Tuning a nanobody against a glutaredoxin domain protein

A glutamine on a beta strand was the landmark of this binding site. In the starting model, a nanobody's CDR3 loop lay alongside it and used its own backbone to make hydrogen bonds. The glutamine belonged to the target, a glutaredoxin domain-containing protein from Diacronema lutheri.

The target sequence was: MGDANAGIQILVTAMGSNALQVAETRKLVDLLLNKKVTFEQIDGSSDADLRNKMWEKSGKRSYPQIFLNGEFWGDLDMIQSLVDNNEFDKTFAAYMTGPTPRNTQQE

The starting nanobody, 117 residues long, was: EVQLVESGGGLVQPGGSLRLSCVGSGRTFSTYSVGWYRQAPGQEPEFLARIFRNGNAVYADSVKGRFTISRDLAKSTVYLQMDYLKPEDTAVYYCNAIEVGGRDSAWGQGTQVTVSS

Predicted starting complex, target first:
Amino acid sequence: MGDANAGIQILVTAMGSNALQVAETRKLVDLLLNKKVTFEQIDGSSDADLRNKMWEKSGKRSYPQIFLNGEFWGDLDMIQSLVDNNEFDKTFAAYMTGPTPRNTQQE
Amino acid sequence: EVQLVESGGGLVQPGGSLRLSCVGSGRTFSTYSVGWYRQAPGQEPEFLARIFRNGNAVYADSVKGRFTISRDLAKSTVYLQMDYLKPEDTAVYYCNAIEVGGRDSAWGQGTQVTVSS
């Protein structure tokens, strides 16, 4: 595993069968990709210790969750609110790539 | 979308070994994490092992020391070596791939492992 504390991580699950949970994860991933945000998906079903630490930080046992530099940042509703208020780009500029020849090489 | 095919399952006696393969097509595995799961009839699916982009792996406590995940990126294949098999290891085994920084993910169709004398 790379440095799990750097950048944007989204907590997801490979084991999800809840249709709402699956749709929200897809919507979050699509939003981040459309905004050219670099992120890592962390599968909570594969790393129970890491998942439990992330759940402790957020106080929630849900998916998906967004972490920024290892700290709980929010969920899909919070990201959507930033987009609706035209605040997303200001908030996440440091994690956005321009035209992307090599997007996440050890930065 | 990556497509995954598992193979290597079968009938084996207790104490025996099997090596499962998960072959990916359409995409290389270098940007994916790949895991193995199993499900016995009437039970919740159970995580077994995952290999990450950097080659490190994690294991469920129930299989640590008996199962080993590995990969050959040139062949787009991830393996699960299963040793000292027990009847409670009987299940359908599935592989799962997640594109770490993208949208792609997939499950294989599964391969049956039966441990019985």

All the structures and effects described here came from computational predictions of the interface, and none was measured. Residues are numbered sequentially along each chain, without an antibody numbering scheme.

That glutamine, Gln41, shared its strand with Glu40 and Asp43. A target helix added Asp30 and Leu33 to the site, and loops supplied Ala14, Met15, Phe39, Ser45, Ser46 and Asp47. The binder met this surface with CDR2, CDR3 and part of its framework. A script chose the mutations, applying each to the best design so far.

Trial 1 put phenylalanine in place of the binder's Gly102, which was predicted to be detrimental to binding. This CDR3 glycine had made a backbone hydrogen bond to the target's Gln41, and the variant could not be placed reliably on the target. Glycine allows backbone shapes that other residues find costly, so the loop may have needed that freedom to reach the strand.

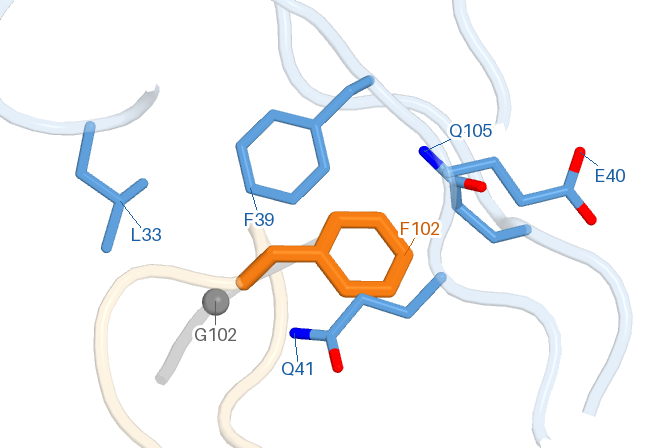
Phenylalanine (orange) in place of the binder's Gly102 (gray), with target residues including Leu33, Phe39, Glu40 and Gln41 in blue. In every panel, a dashed line is a polar contact in that particular model; only those that persist from model to model count as bonds in the text.

In trial 2, with asparagine in place of the binder's Ile98, the modelled interaction was weakened. The isoleucine, also in CDR3, had rested against the target's Gln41 and Asp43, whereas the variant's position was uncertain. Even polar residues have carbon atoms that a hydrophobic neighbour can cover, and asparagine was probably less suited to that job.

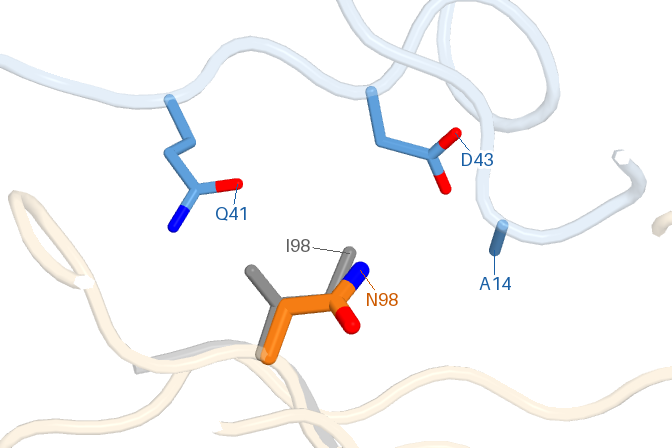
Asparagine in place of the binder's Ile98, laid onto the earlier design's pose, with the target's Ala14, Gln41 and Asp43.

When trial 3 put threonine in place of the binder's Asn96, predicted affinity fell. This CDR3 asparagine had only grazed the target's Ala14, and no dependable arrangement emerged for the variant. So faint a contact did not explain the loss.

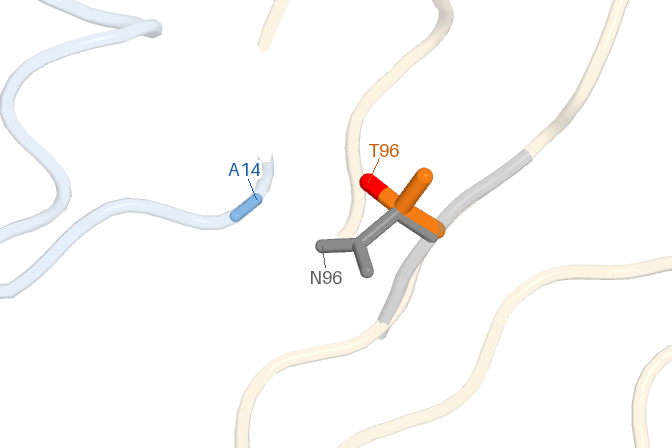
Threonine in place of the binder's Asn96, laid onto the earlier design's pose, with the target's Ala14.

The trial 4 variant, with glutamate in place of the binder's Val100, was expected to bind about as tightly as the best design so far. Valine had leaned on the target's Glu40 while its backbone hydrogen-bonded to the backbone of Gln41. Glutamate gave up the first contact and kept the second, suggesting that the main chain mattered more than the side chain at this point in CDR3. With no gain, the mutation was not carried forward.

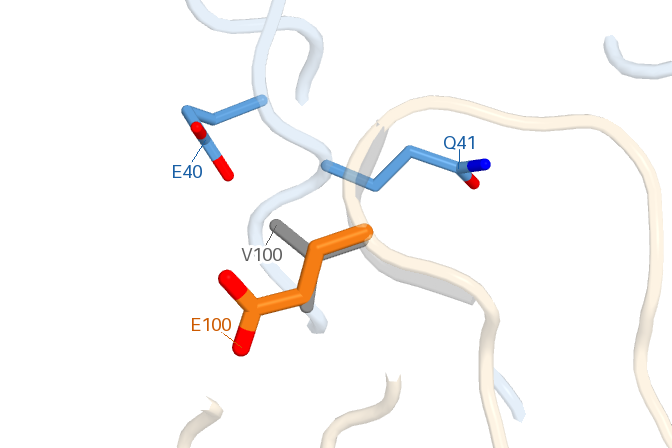
Glutamate in place of the binder's Val100, with the target's Glu40 and Gln41.

Trial 5 introduced methionine in place of the binder's Arg103, and the result was a decline in computed binding. The arginine had reached from CDR3 to the target's helix, forming a salt bridge with Asp30 and lying against Leu33. The variant had no trustworthy fit. Methionine is long and flexible but lacks arginine's charged guanidinium tip, so losing the salt bridge was a likely cause.

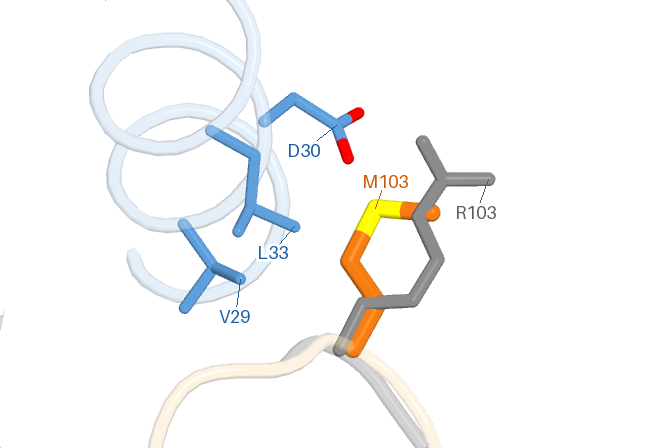
Methionine in place of the binder's Arg103, with the target's Val29, Asp30 and Leu33.

Isoleucine in place of the binder's Gly101, in trial 6, was unfavorable in the prediction. This CDR3 glycine had just brushed the target's Leu33 and Phe39, and the variant's contacts could not be established. A bulky side chain may have crowded the loop or changed its preferred shape.

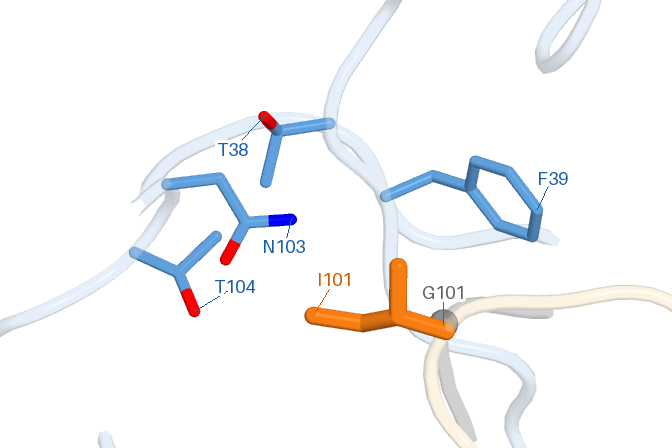
Isoleucine in place of the binder's Gly101, laid onto the earlier design's pose, with target residues including Thr38 and Phe39.

Trial 7 put isoleucine in place of the binder's Phe52, which was predicted to be highly beneficial. Neither side chain at this CDR2 position kept up a contact with the target, but there were gains nearby. The binder's Arg50 now nestled against the target's Asp43, already its salt bridge partner, and the binder's Val58 met the target's Asp47. One plausible reading was that removing the aromatic ring let CDR2 settle closer. This variant became the best design so far, and later trials carried Ile52.

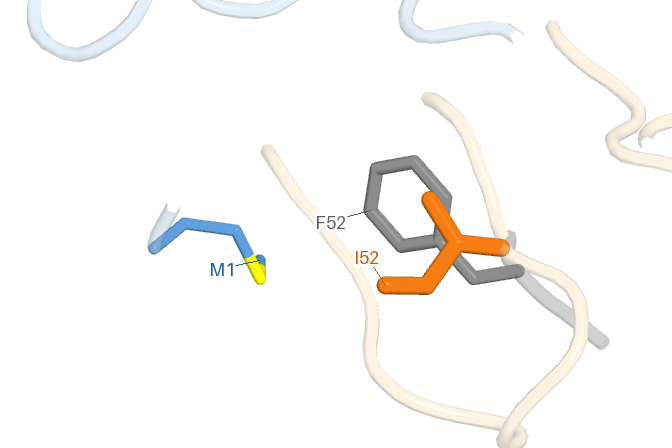
Isoleucine in place of the binder's Phe52, with the target's Met1.

In trial 8, with leucine in place of the binder's Arg103, the modelled interaction was greatly weakened. Where arginine had engaged the target's Asp30 and Leu33, the variant had no clear placement. Leucine could in principle suit a hydrophobic neighbour such as Leu33, but it offers nothing to an aspartate. As with methionine, a nonpolar side chain appeared to be insufficient.

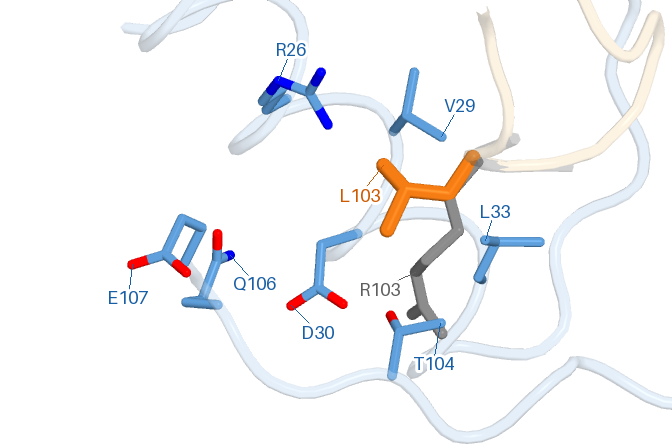
Leucine in place of the binder's Arg103, with target residues including Arg26, Val29, Asp30 and Leu33.

When trial 9 put histidine in place of the binder's Arg50, predicted affinity fell sharply. This CDR2 arginine had fitted against the target's Asp43 and Ser46, making a salt bridge to the former and a hydrogen bond to the latter. How the variant would sit was unresolved. Histidine is shorter and mostly uncharged at neutral pH, so it probably lacked both the reach and the charge for this spot.

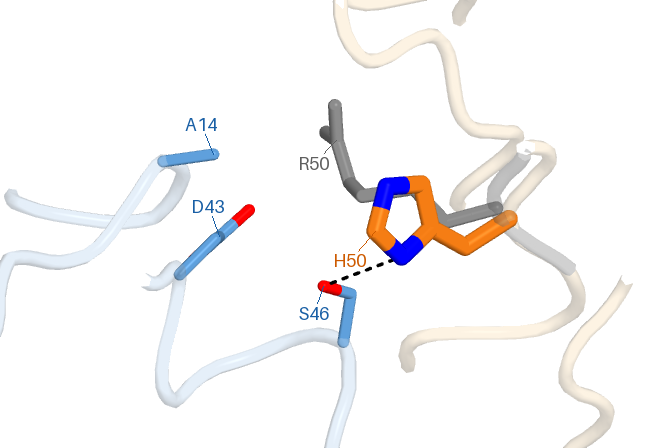
Histidine in place of the binder's Arg50, with the target's Ala14, Asp43 and Ser46.

The trial 10 variant, with lysine in place of the binder's Arg103, was expected to bind far more weakly than the best design so far. Lysine preserved the positive charge that had paired with the target's Asp30, yet no convincing complex emerged. Charge alone was apparently not enough. Arginine's flat guanidinium group can hydrogen-bond to both oxygens of a carboxylate and also lie against a side chain like the target's Leu33, a combination that lysine's small amino group imitates poorly.

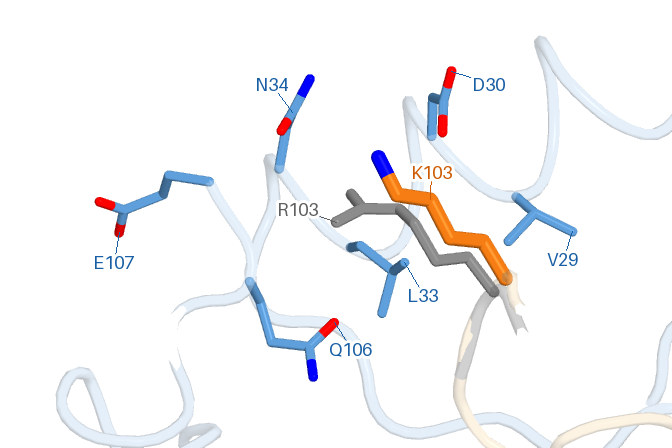
Lysine in place of the binder's Arg103, with target residues including Val29, Asp30, Leu33 and Asn34.

Trial 11 introduced alanine in place of the binder's Val58, and what followed was a steep decline in computed binding. This CDR2 valine had been touching the target's Asp47 since Ile52 came in. The variant's own contacts were in doubt, but alanine's lone methyl group may have been too short to reach that loop.

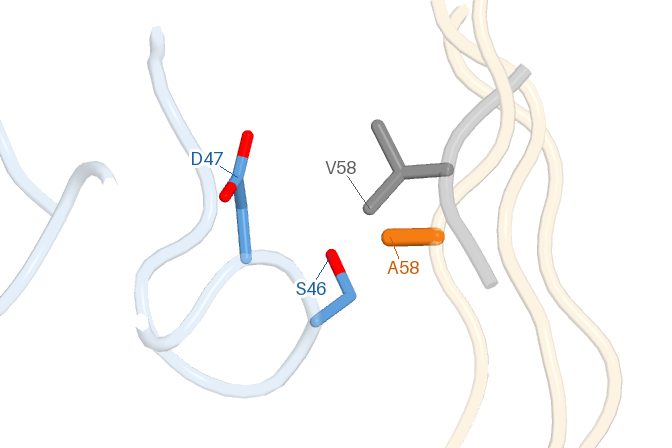
Alanine in place of the binder's Val58, with the target's Ser46 and Asp47.

Phenylalanine in place of the binder's Asn96, in trial 12, was strongly unfavorable in the prediction. The variant found no reliable position, and asparagine's glancing contact with the target's Ala14 again explained little. Since both a small and a large replacement had fared worse, the asparagine may have been supporting the shape of CDR3 at its base.

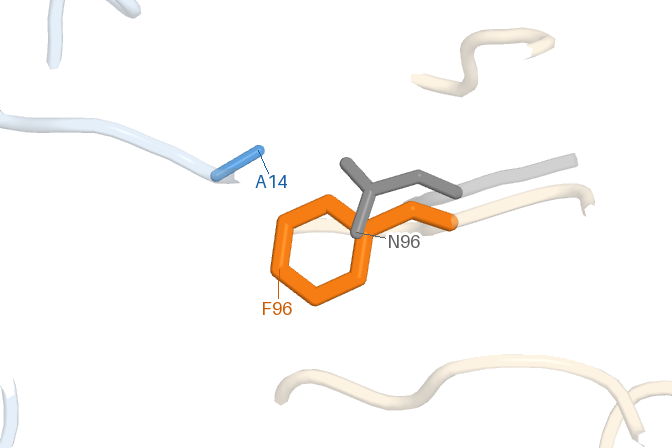
Phenylalanine in place of the binder's Asn96, with the target's Ala14.

Trial 13 put aspartate in place of the binder's Arg103, which was predicted to be severely detrimental. No well-defined contacts replaced arginine's hold on the target's Asp30 and Leu33. Aspartate is much shorter and would bring a negative charge toward another negative charge, so repulsion may have added to the cost of losing the guanidinium group.

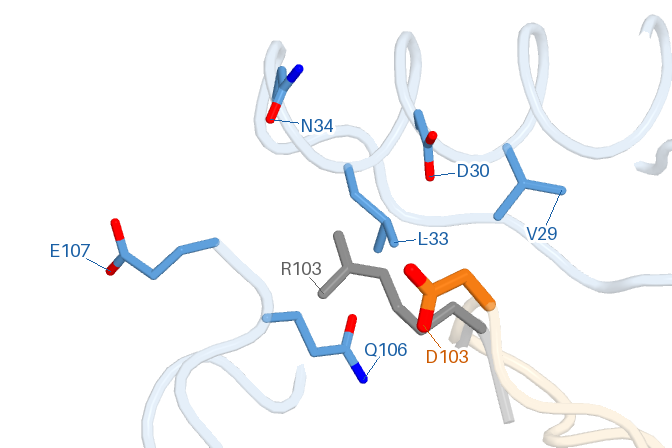
Aspartate in place of the binder's Arg103, with target residues including Val29, Asp30, Leu33 and Asn34.

In trial 14, with isoleucine in place of the binder's Val58, the modelled interaction was greatly strengthened. Isoleucine sat against the target's Asp47 just as valine had, so no new partner accounted for the gain. Its extra carbon may have filled the existing contact more snugly, which would fit the rising order of alanine, valine and isoleucine at this position. The variant, carrying both Ile52 and Ile58, became the best design so far.

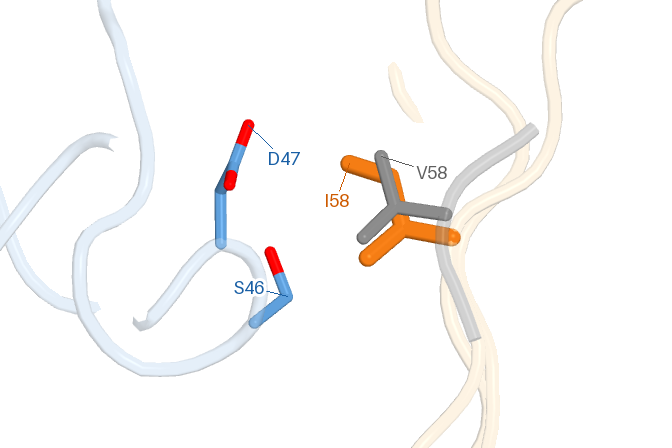
Isoleucine in place of the binder's Val58, with the target's Ser46 and Asp47.

When trial 15 put lysine in place of the binder's Ile98, predicted affinity dropped a long way. Isoleucine had covered the target's Gln41 and Asp43, and although lysine might seem a natural partner for an aspartate, the variant could not be positioned with any assurance. Asp43 was already paired with the binder's Arg50. Together with the asparagine result, this suggested that position 98 needed hydrophobic bulk more than another polar group.

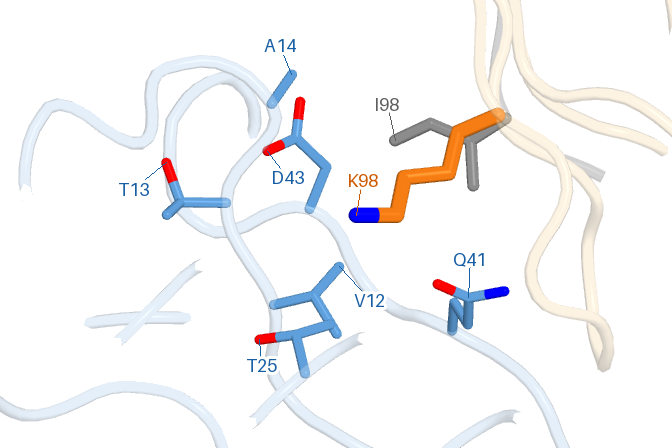
Lysine in place of the binder's Ile98, laid onto the earlier design's pose, with target residues including Ala14, Gln41 and Asp43.

The trial 16 variant, with leucine in place of the binder's Gly101, was expected to bind more weakly than the best design so far. Glycine's light touch on the target's Leu33 and Phe39 gave way to leucine pressing on Glu40. Meanwhile, the binder's Arg53 lost its salt bridge to that glutamate, and the binder's Arg50 lost its close fit against the target's Asp43. As with isoleucine here, added bulk seemed hard to accommodate, and in this case the disturbance reached CDR2.

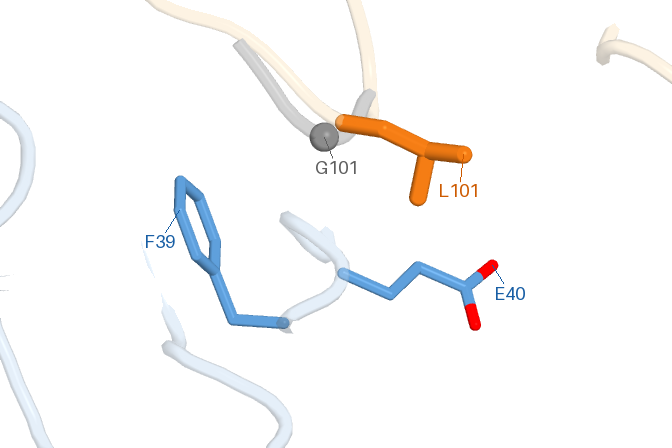
Leucine in place of the binder's Gly101, with the target's Phe39 and Glu40.

Trial 17 introduced tyrosine in place of the binder's Arg50, bringing a large decline in computed binding. Arginine's links to the target's Asp43 and Ser46 were exchanged for an uncertain arrangement. Tyrosine can donate a hydrogen bond, but its ring is rigid and has no positive charge. Like histidine, it probably could not stand in for the salt bridge.

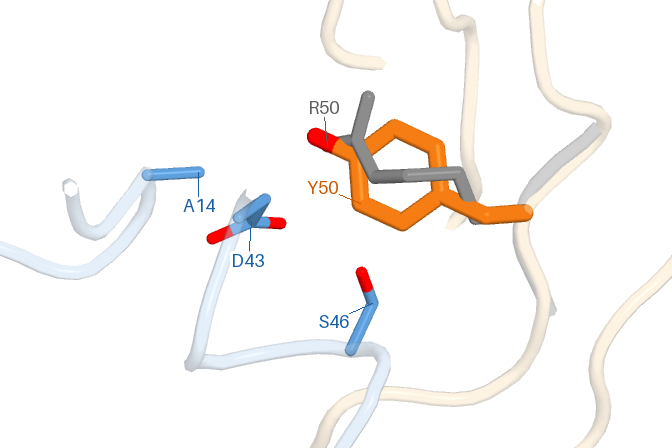
Tyrosine in place of the binder's Arg50, laid onto the earlier design's pose, with the target's Ala14, Asp43 and Ser46.

The best design overall came from trial 14, with isoleucine in place of both Phe52 and Val58. Its interface was modelled with confidence, and it was predicted to bind far better than the starting nanobody.

Its sequence was: EVQLVESGGGLVQPGGSLRLSCVGSGRTFSTYSVGWYRQAPGQEPEFLARIIRNGNAIYADSVKGRFTISRDLAKSTVYLQMDYLKPEDTAVYYCNAIEVGGRDSAWGQGTQVTVSS

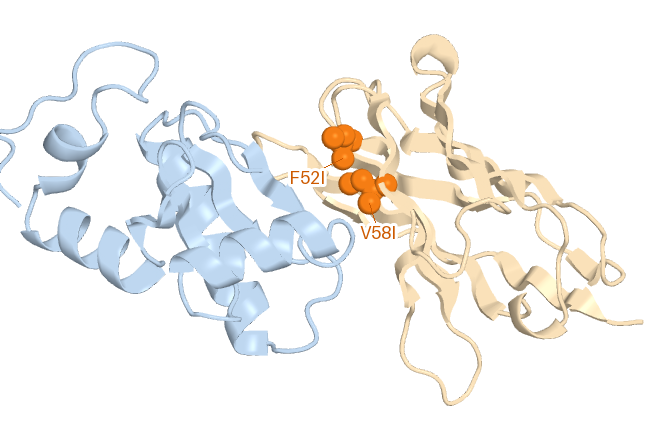
The whole final complex, with the target in pale blue, the binder in pale orange and the binder's changed side chains, Ile52 and Ile58, as orange spheres.

Taken together, the predictions favored a binder that met this target's acidic residues with arginines: Arg50 on Asp43, Arg103 on Asp30 and Arg53 on Glu40. Every replacement tried at binder positions 50 and 103 did worse, even lysine at 103, while Arg53 was never mutated. The binder's framework contacts also went untested, with Tyr37 and Pro45 against the target's Met15, Tyr37 hydrogen-bonding to Asp43 and Ser45, Phe47 over Ser45 and Ser46, and Trp107 beside Ala14.

Along the target's strand, the predictions favored CDR3 backbone hydrogen bonds to Gln41, made from binder positions 99, 100 and 102, with hydrophobic Ile98 alongside. Position 100 accepted either valine or glutamate. The changes to avoid were polar or charged side chains at 98, bulk in place of Gly101 or Gly102, and replacement of Asn96, however minor its contact looked. In CDR2, the predictions preferred isoleucine over smaller side chains at 58, facing the target's Asp47, and isoleucine over phenylalanine at 52, where it seemed to help its neighbours reach the target.